# Nanobody side chains at a helical face of an archaeal polymerase beta domain

A surface that mixes nonpolar and charged side chains poses a chemical problem: a binder must cover the nonpolar groups without stripping water from charges it cannot pair. This was the situation on the target, a DNA polymerase beta domain protein region from Thermoprotei. All structures and binding effects described here were computed, not measured.

Target sequence: MVDSRLKLLREWKKVVQVFASIVKMLYPESEVYLFGGAAEKRLTVLSDIDVMVVLRERVTPEKRVEVIARIWETLEKAGIPPYYPLEIHVVDPKTLEEYKRRGAKLIKLA

Starting nanobody: EVQLVESGGGVVQPGGSLRLSCVASRIISRLPLVAWYRQTPGNQRDWLATIYSRDSIKYADSVKGRFTVSRDNAKNTVYLQMNSLRPEDTALYYCRDRVRHYWGQGTLVTVSS

The two are predicted to dock like this:
């Protein structure tokens, strides 16, 4: 079980590019970032990979739920297993600027 | 603050059945993307099944045919029906909200003679 999670994490860069492509297909005006432990090169066997989707509109709780669910459905169709250790965050530009102001390392994927 | 609550665990003999429930502890509009996991001591949590927002369901091979996931939107609840239980199914069972990144506290299932 540890070996299979490590195998999943070895492929994480490819999975993150698939994720970014799917998000841009669904939401062409969005921005996509990697952040957290993956962006800071501190992944462990217990890590989730933190990704951020920045929408150009206000992100209500209901909108966030809709967007994340739609992305996961599309990831599933693209062959990404439902247990893949991605943590998807959907934010608006104001929240992105708060992350930047607090010094978070963000790597733009799309 | 919203959290998930699992219930329905207990002690059952081999071959028996249990039905687990996963519900948010506070009123929420829906649970569109829920996964079930289980964990034995000293091991990582094992994925069992995921129900997607449009009701498609994926199962781990180890439980396919024995476990069934269903959703009751009126009750905002996701269920795990476990049939033909074996001693190796003994574990702490968790549900996970993949949208809001919540885990429940777990409900213990013990399968023994």
């Amino acid at each position: 079980m540890v070996d299979s999670r490590l195998k999943l994490l070895r492929e994480w860069k490819k999975v993150v590019q698939v994720f970014a492509s799917i998000v841009k297909m669904l939401y062409p005006e969005s921005e996509v970032y990697l952040f957290g432990g993956a962006a800071e090169k501190r992944l462990t066997v217990l890590s989730d990979i933190d990704v951020m989707v920045v929408l150009r509109e206000r992100v209500t709780p209901e909108k966030r739920v809709e967007v994340i669910a739609r992305i996961w459905e599309t990831l599933e169709k693209a062959g990404i297993p439902p247990y893949y250790p991605l943590e998807i965050h959907v934010v608006d530009p104001k929240t992105l600027e708060e992350y930047k102001r607090r010094g978070a390392k963000l790597i733009k994927l799309a | 603050e919203v959290q998930l609550v699992e219930s329905g665990g207990g002690v059952v003999q081999p071959g028996g059945s249990l039905r687990l429930s996963c519900v948010a502890s506070r009123i929420i509009s829906r649970l569109p993307l829920v996964a079930w996991y289980r964990q034995t001591p000293g091991n990582q949590r094992d994925w069992l099944a995921t129900i997607y927002s449009r009701d498609s369901i994926k199962y781990a091979d180890s439980v396919k045919g024995r476990f069934t996931v269903s959703r009751d939107n009126a009750k905002n609840t996701v269920y795990l029906q476990m049939n033909s239980l074996r001693p190796e199914d003994t574990a702490l069972y968790y549900c996970r909200d993949r949208v809001r990144h919540y885990w429940g506290q777990g409900t213990l299932v013990t399968v023994s003679s």

Numbering runs sequentially along each chain rather than following an antibody scheme. The site comprised helical target residues V65, E66, I68, A69, W72, E73, E76 and K77, loop residues P82 and Y83, and strand residues E87 and I88. Each mutant was built from and compared with the best design so far, called the template. All changes were in the nanobody.

## S53G and R54M

This CDR2 pair was predicted to destabilize the complex. S53 had hydrogen-bonded to target E73, while R54 had lain against it and bonded through the backbone. G53 only grazed the target and M54 made no lasting contact, so the loss of polar partners for E73 may have been responsible.

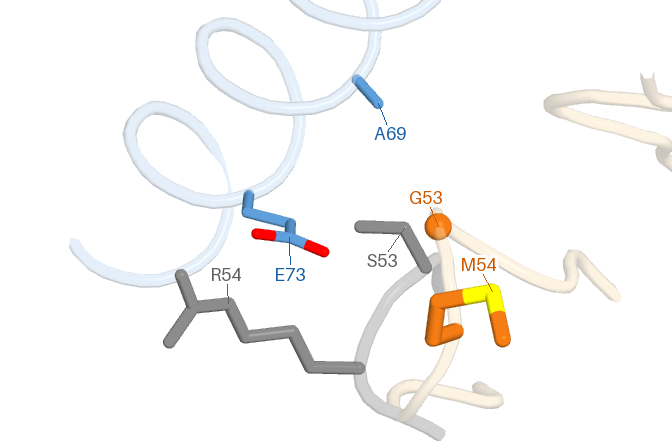
S53G and R54M near target A69 and E73, with old side chains gray, new ones orange and target residues blue. Only one of the repeated predictions is pictured each time, with dashes for its possible hydrogen bonds; only those that persist from model to model count as bonds in the text.

## R54F and K58I

The mutant carrying R54F and K58I was a far poorer predicted binder. It could not be placed reliably on the target. Two CDR2 cations beside target E73 and E76 had become nonpolar, which ruled out the K58–E76 salt bridge and plausibly suited this acidic patch badly.

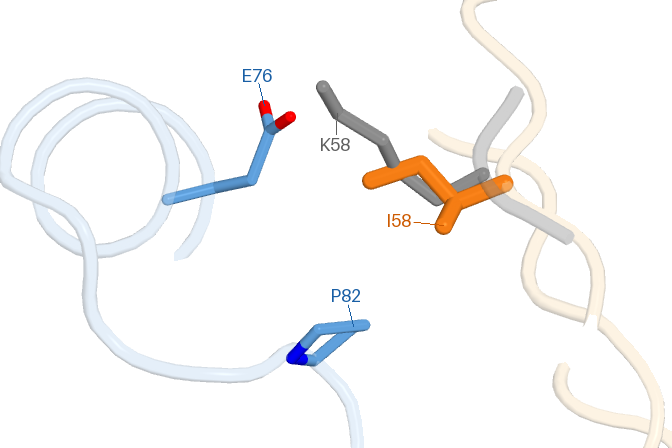
K58I beside target E76 and P82.

## R54L and R98Y

These changes were computed to be unfavorable. L54 preserved the contacts with target E73. In CDR3, Y98 still lay against target W72 and bonded to the P82 backbone, but lacked arginine's bond to the Y84 backbone. Both changes also removed positive charge near an acidic surface.

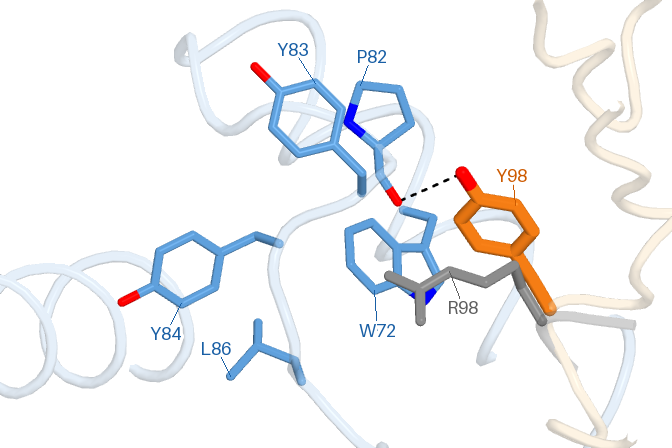
R98Y with target W72, P82, Y83, Y84 and L86.

## P32L, V34M, Y52F and S56R

Together, these four changes were predicted to stabilize the complex, and the mutant became the template. In CDR1, L32 reached target A69 as well as V65, while position 34 stayed out of contact. F52 retained tyrosine's packing on target W72, E73, E76 and P82. R56 formed a salt bridge with target E76 and rested on K77, where serine had made no sustained contact. Wider nonpolar coverage and a new ion pair could both have helped.

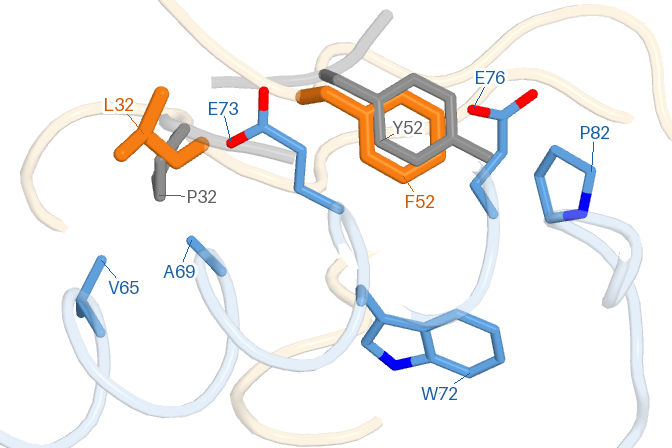
Y52F and P32L with target V65, A69, W72, E73, E76 and P82.

## L32P, M34V, F52T and R56S

A large loss of affinity was predicted for this combination, which had no dependable binding orientation. Three changes were reversions, leaving the starting nanobody with threonine in place of Y52. Since that nanobody had adopted a defined pose, threonine was probably too small to replace the ring between target W72 and P82.

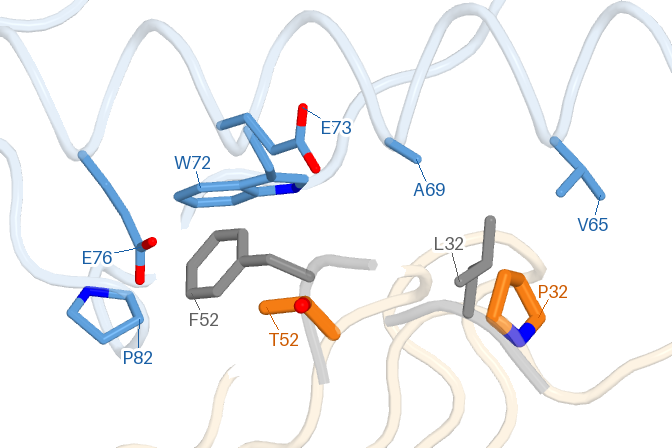
F52T and L32P with target V65, A69, W72, E73, E76 and P82.

## R56S and R98Y

Replacing these two arginines was expected to reduce affinity sharply. S56 gave up the contacts with target E76 and K77. Of the backbone bonds that R98 made to target P82, Y84 and L86 in this template, Y98 kept only the first. Either loss could have contributed.

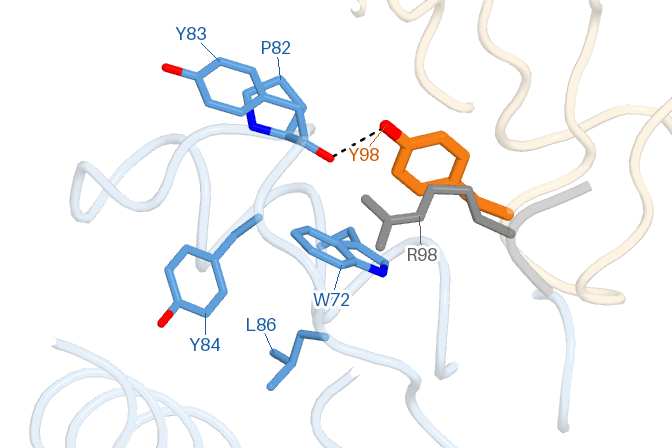
R98Y alongside target W72, P82, Y83, Y84 and L86.

## R30K, F52H, R56Y and R98Y

This set was computed to be highly unfavorable. No reliable pose emerged to show which change mattered. K30 retained the charge that had paired with target E66, but the mutant lacked both the F52 phenyl ring and the R56 cation.

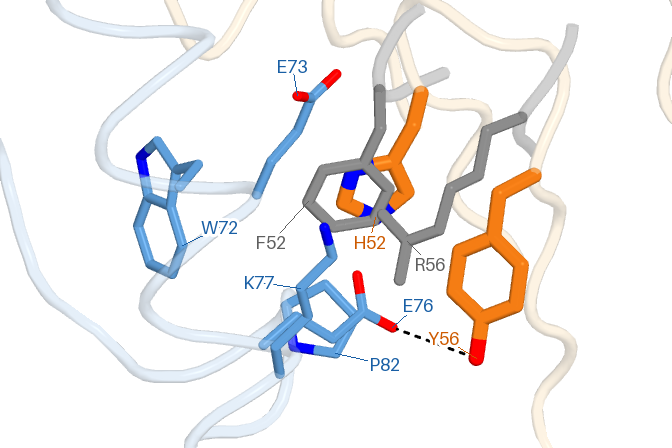
F52H and R56Y with target W72, E73, E76, K77 and P82.

## S29Y, F52I, R98T and V99I

The resulting mutant was a poorer predicted binder. In CDR1, Y29 gained packing on target E62, V65 and E66, and a hydrogen bond to E66. However, I52 no longer reached target W72 or E76, T98 fell out of contact, and I99 lost R64. The peripheral gain apparently did not offset these losses.

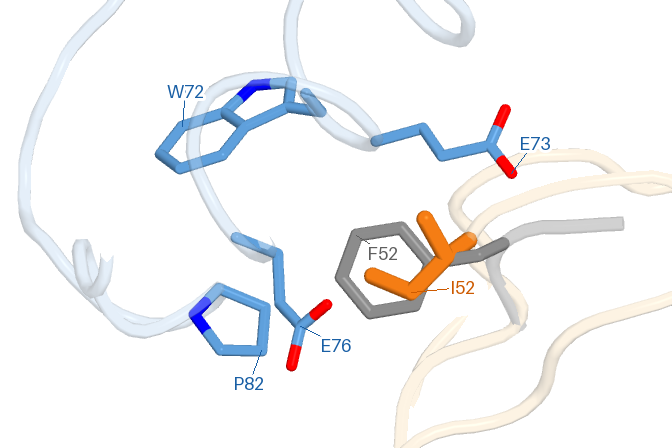
F52I with target W72, E73, E76 and P82.

## R30S and F52Y

R30S with F52Y was predicted to destabilize the complex severely. S30 touched target V65 instead of forming a salt bridge with E66, Y52 packed only on W72, and R98 lost two backbone bonds. Tyrosine had packed fully in the starting design, so its hydroxyl alone was an insufficient explanation.

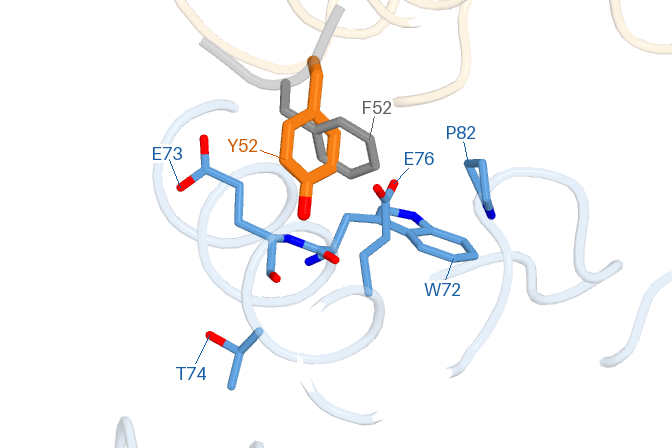
F52Y with target W72, E73, T74, E76 and P82.

## L33R and T50V

These changes were expected to reduce affinity greatly, and the binding orientation became uncertain. In CDR1, L33 had covered target I68, A69 and W72, a nonpolar patch where a charge would probably be costly. T50, in CDR2, had only brushed target P82.

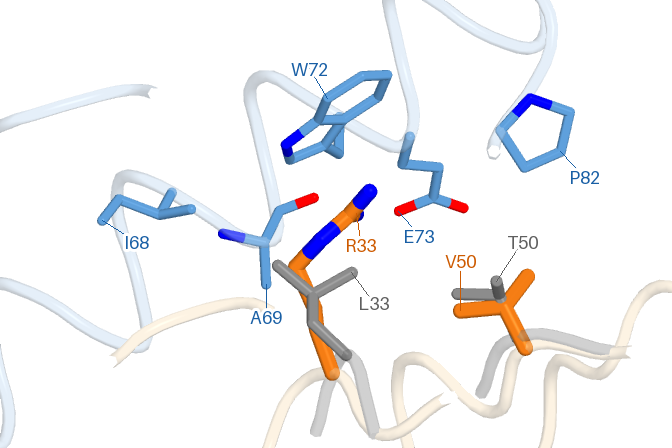
L33R and T50V, overlaid on the earlier design's pose, with target I68, A69, W72, E73 and P82.

## F52K and H101K

The double lysine mutant was a much poorer predicted binder, with no trustworthy pose. K101 in CDR3 might in principle have paired with target E87, which histidine had touched. K52, however, put a flexible cation where a ring had covered target W72 and P82, so nearby glutamates were probably not enough to justify charge there.

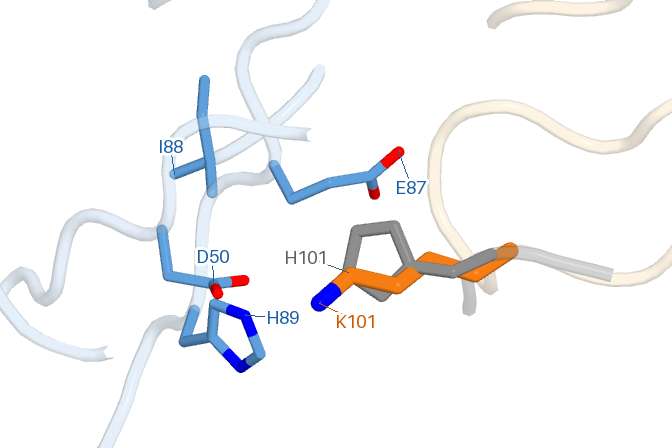
H101K near target D50, E87, I88 and H89.

## F52W and H101L

This pair was computed to be strongly unfavorable. L101 maintained contact with target E87, but W52 lost target W72 and E73, and nanobody L33 came away from I68 and A69. The larger indole may have displaced the neighboring loops.

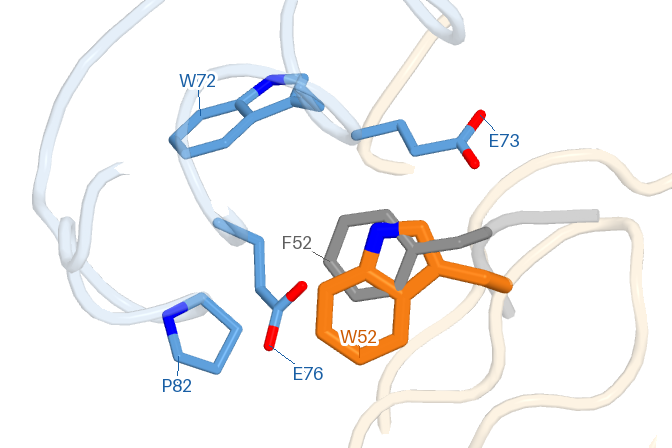
F52W with target W72, E73, E76 and P82.

## R56H and V99L

A steep fall in affinity was predicted for R56H with V99L. H56 lay against target E73 and K77 but offered E76 a hydrogen bond in place of a salt bridge. L99 kept target V65 and I68 and lost R64. Histidine, being mostly neutral, was probably a weaker partner for the glutamate.

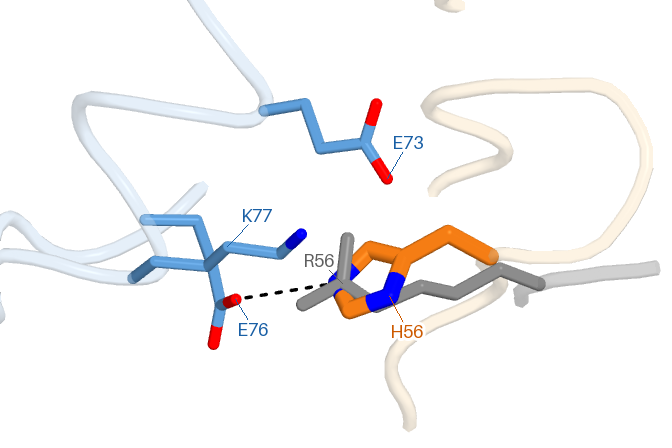
R56H with target E73, E76 and K77.

## L33V and R98N

This combination was expected to enhance affinity, and it was carried forward as the template. V33 retained only target A69, and N98 merely skimmed W72 and P82, surrendering arginine's backbone bonds. Meanwhile, nanobody T50 and K58 settled against target P82 as F52 left it, and V99 reached A69. Smaller side chains may have let the loops reseat, but the contacts did not clearly explain the gain. The R98 bonds were evidently dispensable in this setting.

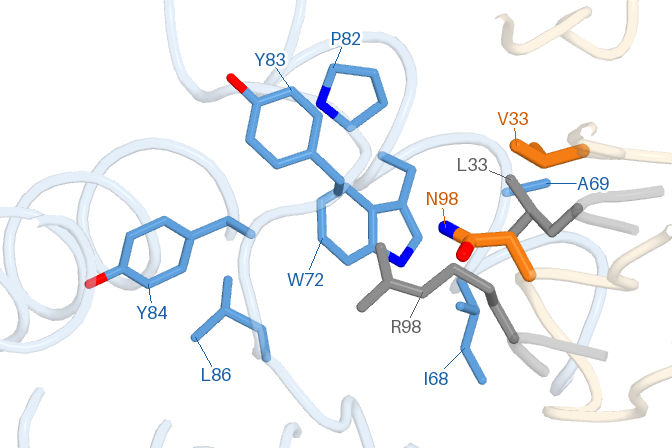
R98N and L33V with target I68, A69, W72, P82, Y83, Y84 and L86.

## S53A and R54S

This mutant was a better predicted binder and replaced the template. Like the serine before it, A53 scarcely met target E73. R54 had no persistent contact by this stage, whereas S54 hydrogen-bonded to E73. F52 also regained target P82, which K58 released. A short hydroxyl side chain seemed well suited to this carboxylate.

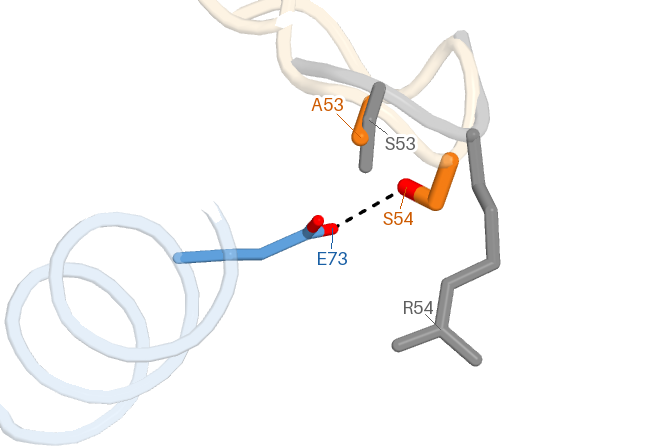
S53A and R54S beside target E73.

## T50I and F52H

These changes were predicted to destabilize the complex substantially. I50 preserved contact with target P82. H52 touched E73 and hydrogen-bonded to E76, but left W72 and P82, suggesting that a polar bond could not replace nonpolar packing here.

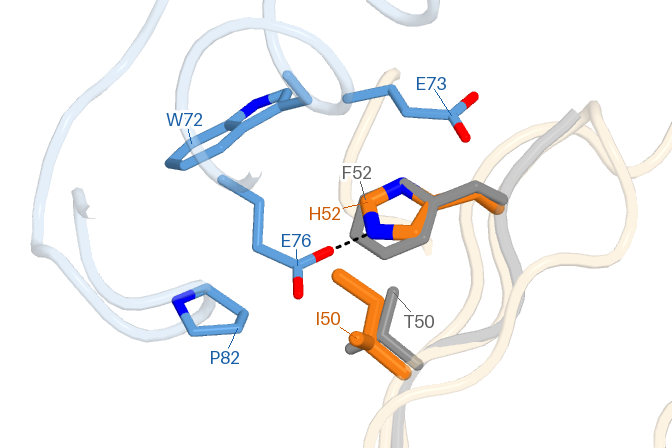
F52H and T50I with target W72, E73, E76 and P82.

## The selected design and what the site favors

The best design was the S53A and R54S mutant, which also carried P32L, L33V, V34M, Y52F, S56R and R98N. It was a far better predicted binder than the starting nanobody, with a confidently modelled interface.

Final sequence: EVQLVESGGGVVQPGGSLRLSCVASRIISRLLVMAWYRQTPGNQRDWLATIFASDRIKYADSVKGRFTVSRDNAKNTVYLQMNSLRPEDTALYYCRDNVRHYWGQGTLVTVSS

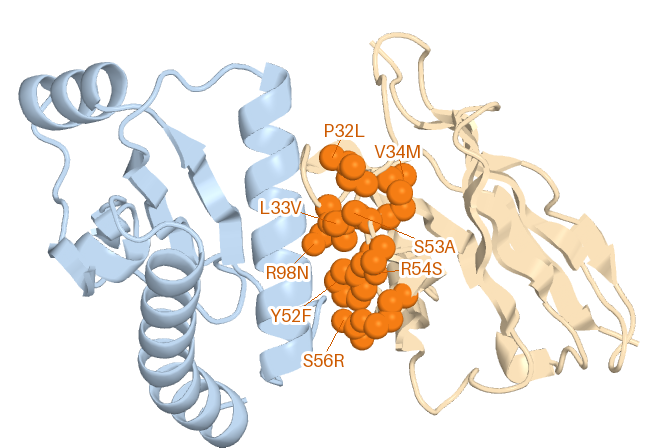
The final complex, with the target pale blue, the nanobody pale orange and side chains that differ from the start as orange spheres.

The predictions favored a nonpolar core with polar partners at its edge, although no change was tested alone against its template. Nanobody F52 spanned target W72, E73, E76 and P82. Every mutant that replaced it fared worse, whether the substitute was small, branched, polar, charged or bulkier. Aliphatic L32, V33 and V99 together covered target V65, I68 and A69, while framework W47 and CDR2 T50 covered the loop at P82. In CDR3, R100 rested on target V65 and H101 on E87.

At the acidic edge, the predictions favored a small hydrogen-bond donor at 54 and cations at 56 and 58. R56 paired with target E73 and E76 despite the like charge of nearby K77, and K58 also paired with E76. Position 98 accepted a small amide with little contact. The changes to avoid, judging from the combinations tried, were charge at 33 or 52, large nonpolar side chains at 54, tyrosine at 98, and loss of either cation facing target E76.